A binder for this site on bacterial General stress protein 26 faces a mixed surface: greasy side chains that favor burial lie among charged and polar groups that need partners when water is displaced. The structures and binding effects described here come from computation, not from experiment.

Target sequence: MKLPPLTDQELKPFLEEGLWVAKLATMNKDGTIRITPMTYAVDDGDIIFSTWKNSDAVRNTRRDGTASVLIDKADQPYAGVHYKGHACVLDDDITAEQYGDWFQRYIGDHEQAVESYEFLVGLGIGERAFIRFHPTEAVTWDFAKIPG

Starting minibinder, the initial running best: SKKKKIKKILKFLKKFRKNPRLMHAFIIQLQPFVDDDDDDDDDDESEFSSLVRYYSYMSFSSFKNNFPLIYEQFKKILDKLLDEDDDDDDDDDD

Computed backbone of the complex, before any changes:
């Protein structure tokens, strides 16, 4: 049985209202795959990730932008999206305000997002970086549409 | 230095005592900090890293449902680290 999809009109609210855990798959130097759990934001159909500049996800993405992203509801009724696409590291100076603009829904509100980003920067464990993921293919499912 | 950063993180996590969504989101963003393979020194650092790795993959629904226990696990690590500071202050080479 083919699973009913999330329609295009349903997908954006699903991602923005659900605030799921994204799983970003990137390729290591040795050809193996790394899967990293990520918070995310949606921007003009792309997926934005925030992480540490010295992380494996950033190093992998700079070397080879081929990536996959899984974002799903882990509780019944199950729903989700599996993306294939291309990721790039954003080299522009991204401000706490821009983080707030992107992540305010995930964090709660814009002020909290700005403050939490400033705290992450202030930890002194590394510089922050952003990854923009552009989907080229999507497979979706929505178990709420299955009778029962 | 690493232990000092972990203590700083744990003190900040106390602010999320009543906000499981923010704590979960923050833990997810810490996952790369604990994925470095050089966090292998003492028991408290290993325990912190294991909890961050474990909970960063957990769904928010499960995290929320278990939040009081999860918060207490992190609080216990902080309490141990603060006790070590008191012992260090008491053992200050004088």

## Mutant 1

What do Q29E and Y57W do? They are predicted to strengthen binding, and both enter the running best. In binder helix 2, E29 keeps glutamine's hydrogen bond to target Y99, adds one to T39, and turns the bond with R128 into a salt bridge. In helix 3, W57 packs against target I35 and P37, giving up tyrosine's bond to the I35 backbone. Charge pairing plausibly helps, but neither change is tested alone.

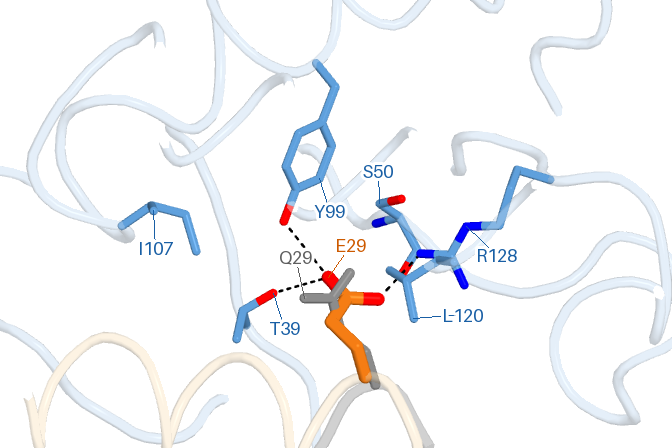
Q29E, with the old side chain gray, the new one orange, and target residues including T39, Y99 and R128 blue. Here and below, any dashes link polar atoms that lie close in one sampled model; the discussion ignores those that don't recur across predictions.

## Mutant 2

How do F16Y and Q31F fare? Computed binding goes up, and this becomes the running best. Binder F31 covers target T36 as well as the P37 that glutamine touched, suggesting that a flat ring suits this strand. In helix 1, Y16 only grazes target Q112 and S116, though it may share the credit.

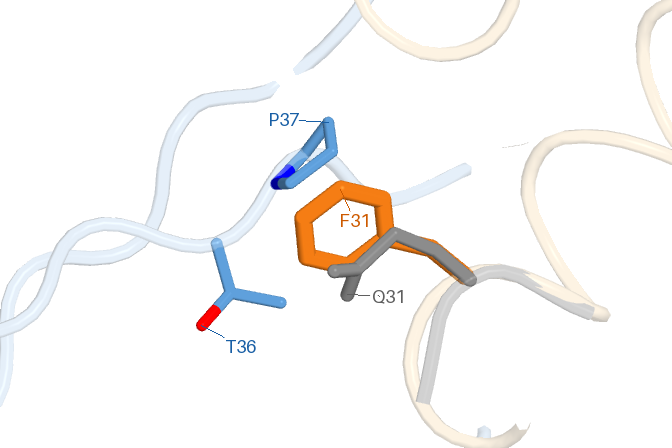
Q31F beside target T36 and P37.

## Mutant 3

What follows from H24Y, E29Y and S59N? The predicted effect is negative, so all are dropped. Binder Y24 gains a hydrogen bond to the target's L19 backbone, and N59 rests against target A74. However, Y29 loses glutamate's polar links to target T39, Y99 and R128, which probably outweighs those gains.

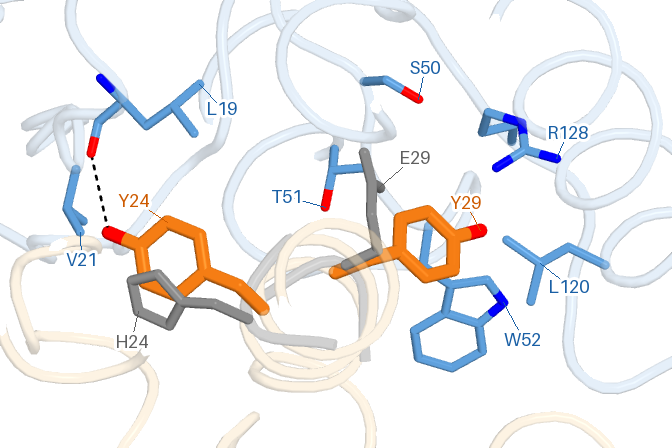
E29Y and H24Y with target residues including L19, L120 and R128.

## Mutant 4

How does binding respond to E29W and F31L? It is predicted to weaken, and the running best stands. Binder W29 lies against target Y99, I107, S116 and L120 and still bonds to T39, but cannot balance the charge of R128. Binder L31 keeps target P37 and loses T36. Either loss could matter.

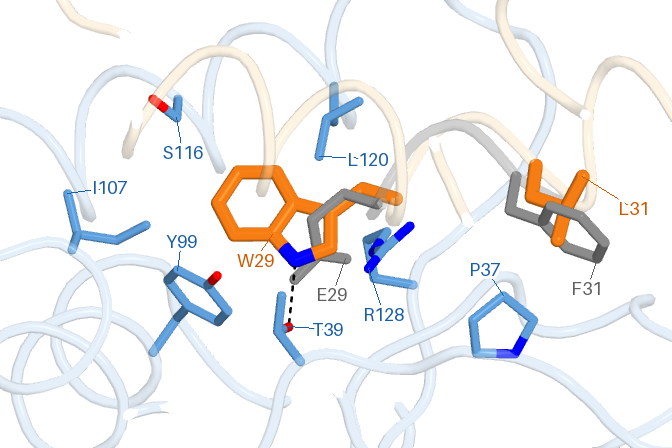
E29W and F31L with target residues including P37, Y99 and R128.

## Mutant 5

What happens with F26I, D36E and S61E? The mutant is a better predicted binder and becomes the running best. Where binder D36 has no stable partner, the longer E36 forms a salt bridge with target R34 and a hydrogen bond to the D56 backbone, despite that residue's like charge. Binder I26 touches target S116 instead of F119 and L120, while E61 settles against target D75. The added reach at 36 is a plausible explanation, though not an isolated one.

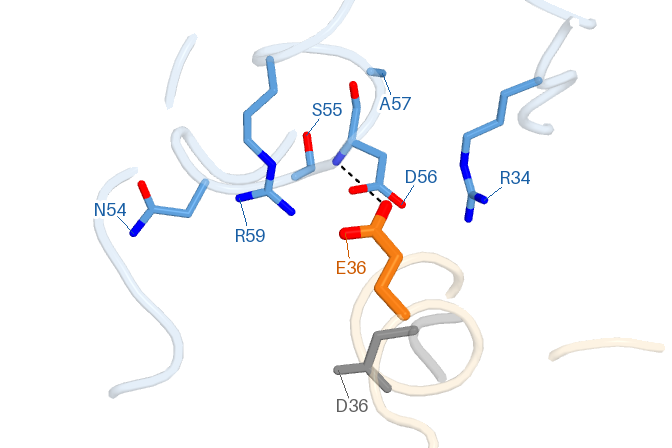
D36E with target residues including R34, S55 and D56.

## Mutant 6

What is the effect of F33Y, S62D and K64S? Computed binding is about the same, and none is kept. Binder Y33 meets target I125 just as phenylalanine does. In helix 4, D62 brings a like charge near target D75, and position 64 has no lasting contact with either side chain.

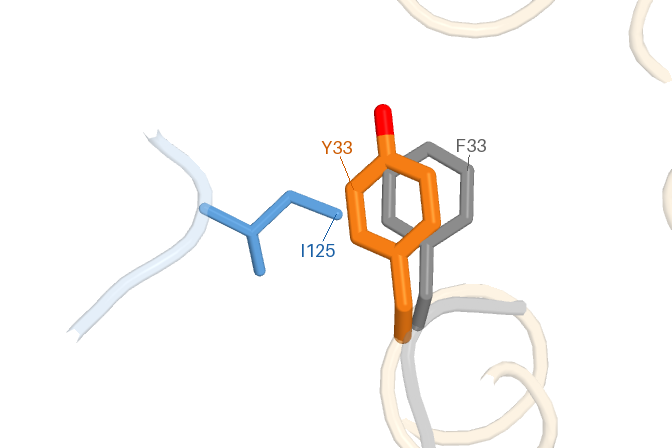
F33Y beside target I125.

## Mutant 7

And F33Y paired with S56A? The predicted effect is neutral, leaving the running best in place. The binder's ring at 33 again meets target I125, while A56 in helix 3 loosens serine's contact with target P37. Neither hydroxyl appears important.

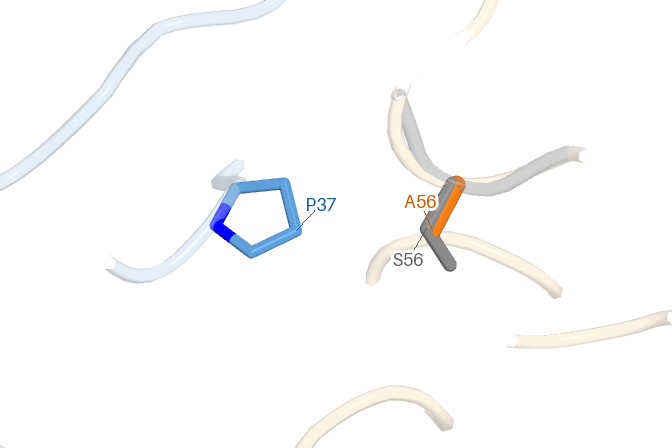
S56A beside target P37.

## Mutant 8

Where do L22M and S62D lead? Predicted binding hardly moves, and neither is retained. Binder M22 keeps leucine's contacts with target I107 and Q112 and adds S116. Binder D62 sits near the like-charged target D75, which loses its hydrogen bond to binder S59. These shifts may be minor or may cancel.

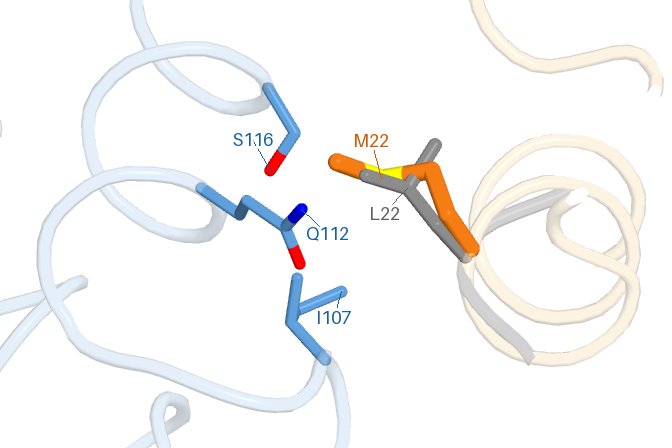
L22M with target I107, Q112 and S116.

## Mutant 9

What comes of R21Y and E29Y? Computed binding goes down sharply, and both are discarded. In the running best, R21 bonds to the backbone of target R105 and Y106, and E29 pairs with target R128. Replacing both may remove key anchors, but the mutant cannot be placed reliably, so its contacts are unknown.

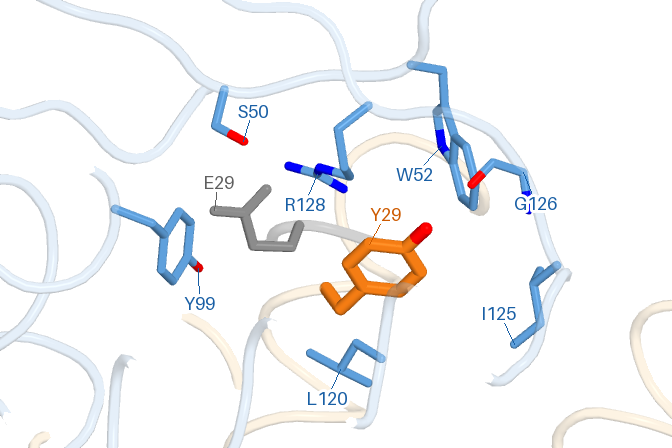
E29Y with target residues including Y99, L120 and R128.

## Mutant 10

How do L22M, F33Y and D35E compare? The mutant is predicted to bind much like the running best, which stays. Binder M22 trades target I107 for S116, and Y33 remains on target I125. Binder E35 preserves the salt bridge to target R34 but approaches acidic D56, while binder E36 loses its hold on target S55 and D56.

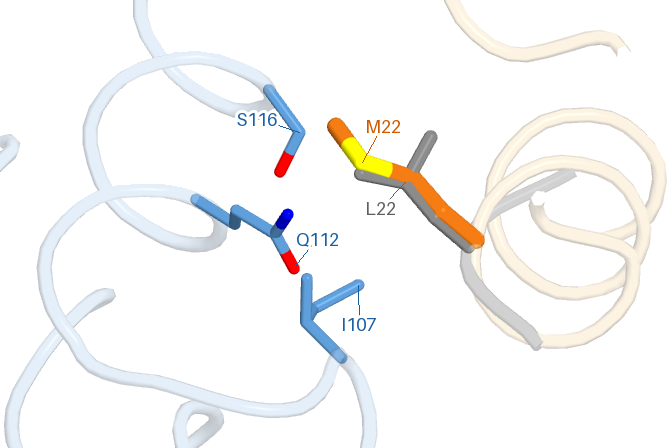
L22M near target I107, Q112 and S116.

## Mutant 11

What about K5R with D35E? Computed binding stays roughly level, so neither carries forward. In binder helix 1, R5 keeps lysine's hydrogen bond to the target's L123 backbone and adds one to G124. Binder E35 still pairs with target R34, and binder E36 again loses target S55 and D56, possibly offsetting any gain.

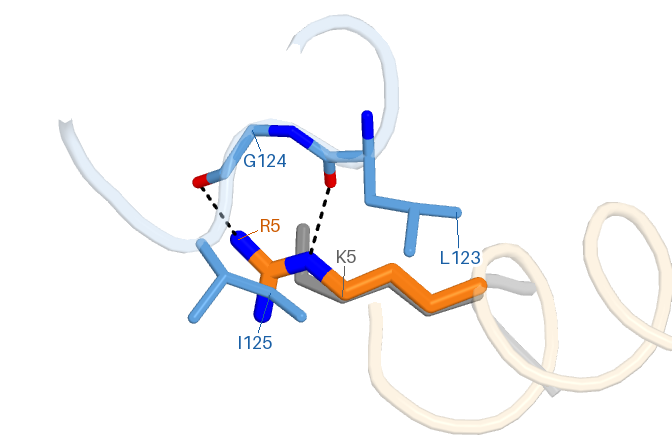
K5R with target L123, G124 and I125.

## Mutant 12

What do L22M, S56A and S62D do together? They make little predicted difference and are set aside. Binder M22 adds target S116, A56 still touches target P37, and D62 finds no steady partner. The interface is largely as before.

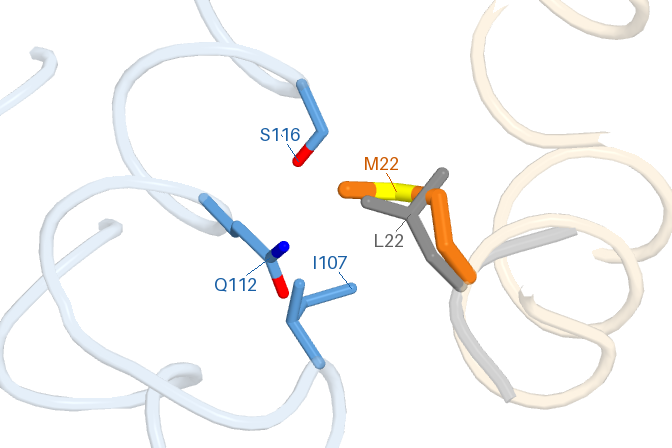
L22M beside target I107, Q112 and S116.

## Mutant 13

How does K5R fare with S56A? The predicted effect is negligible, and the running best holds. Binder R5 again adds a bond to the target's G124 backbone, while A56 only brushes target V21 and P37. An extra hydrogen bond need not pay, since its partners must first give up water.

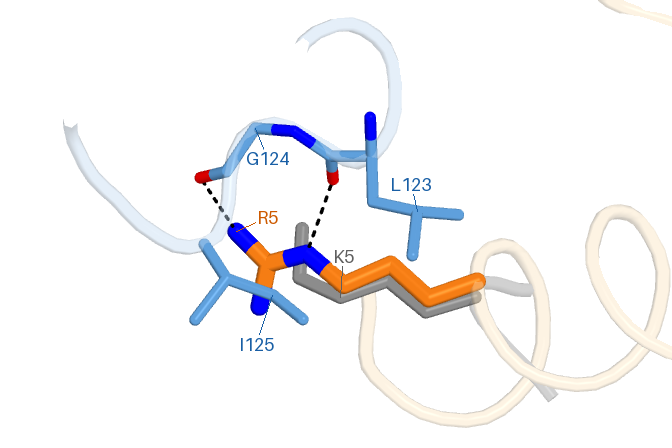
K5R near target L123, G124 and I125.

## Mutant 14

What results from I28Y, E29Y and P32N? This is a far poorer predicted binder and is not kept. Binder Y28 spreads onto target V21 and P37, and N32 adds a hydrogen bond to target T51. Yet Y29 exchanges glutamate's polar network for packing against target R128 and a bond to the G126 backbone. The drop exceeds that of mutant 3, which also carries E29Y, so the accompanying changes may matter too.

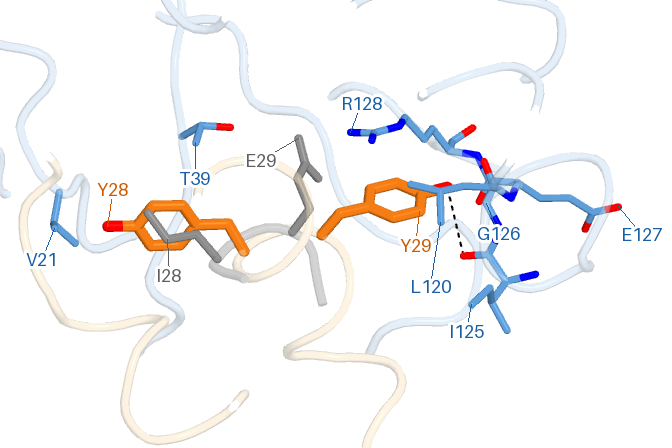
E29Y and I28Y with target residues including V21, G126 and R128.

## Mutant 15

What happens with R21A, L22M and F33N? They are predicted to weaken binding greatly and are dropped. Binder A21 cannot make arginine's bonds to the backbone of target R105 and Y106. Binder N33 touches target W52 and I125, but puts a polar amide where a greasy ring sat, and M22 loses target Q112. Since L22M is tolerated elsewhere, the other changes are likelier causes.

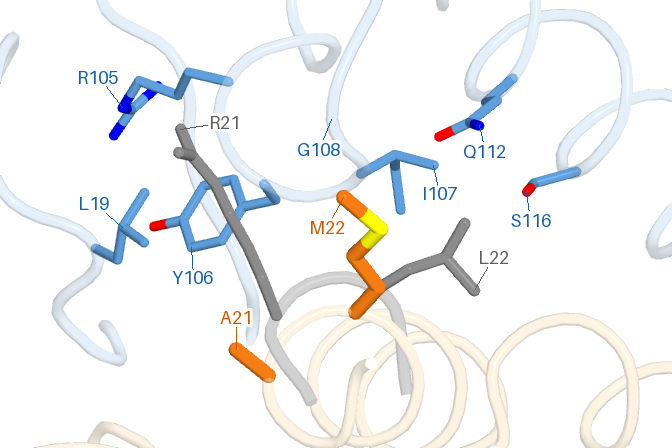
R21A and L22M with target residues including R105, Y106 and I107.

## Mutant 16

Where do K15V, N19H and E61Y lead? Computed binding goes down, and the running best remains. Binder H19 gains packing with target I107 and Q112, and Y61 lies on target L19 and W20 instead of D75. But V15 forfeits the salt bridge to target E115, while binder K5 and E29 lose hydrogen bonds to target L123 and Y99, respectively. The new packing apparently fails to repay these losses.

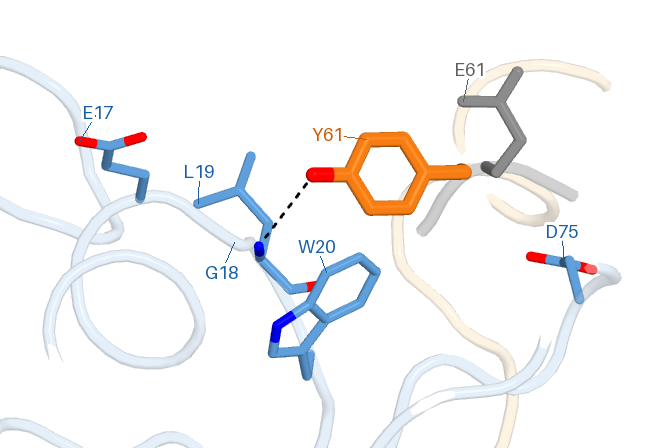
E61Y with target residues including L19, W20 and D75.

## What this target wants

The best design overall is mutant 5, a far better predicted binder than the start, with a confidently modelled interface. It carries F16Y, F26I, Q29E, Q31F, D36E, Y57W and S61E.

Final sequence: SKKKKIKKILKFLKKYRKNPRLMHAIIIELFPFVDEDDDDDDDDESEFSSLVRYYSWMSFESFKNNFPLIYEQFKKILDKLLDEDDDDDDDDDD

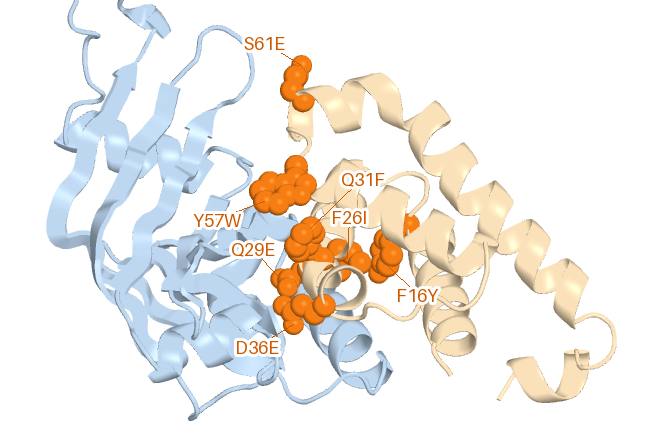
The final complex, with the target pale blue, the binder pale orange, and side chains that differ from the start as orange spheres.

The predictions favor an interface built around binder helix 2, although changes always come in groups, so individual roles are inferred. They favor glutamate at 29 for target T39, Y99 and R128, arginine at 21 for the target backbone at R105 and Y106, and aspartate at 35 with glutamate at 36 for target R34. Aromatic rings at binder 31 and 57 suit the target strand around P37, and phenylalanine or tyrosine at 33 suits target I125. From helix 1, lysine at 15 complements target E115.

The conservative changes tried at binder 5, 22, 35 and 56 bring no predicted gain. The predictions argue against bulky aromatics at 29, against removing arginine at 21, and possibly against a small polar residue at 33. In general, they favor keeping charged and hydrogen-bonded partners matched over trading them for more packing.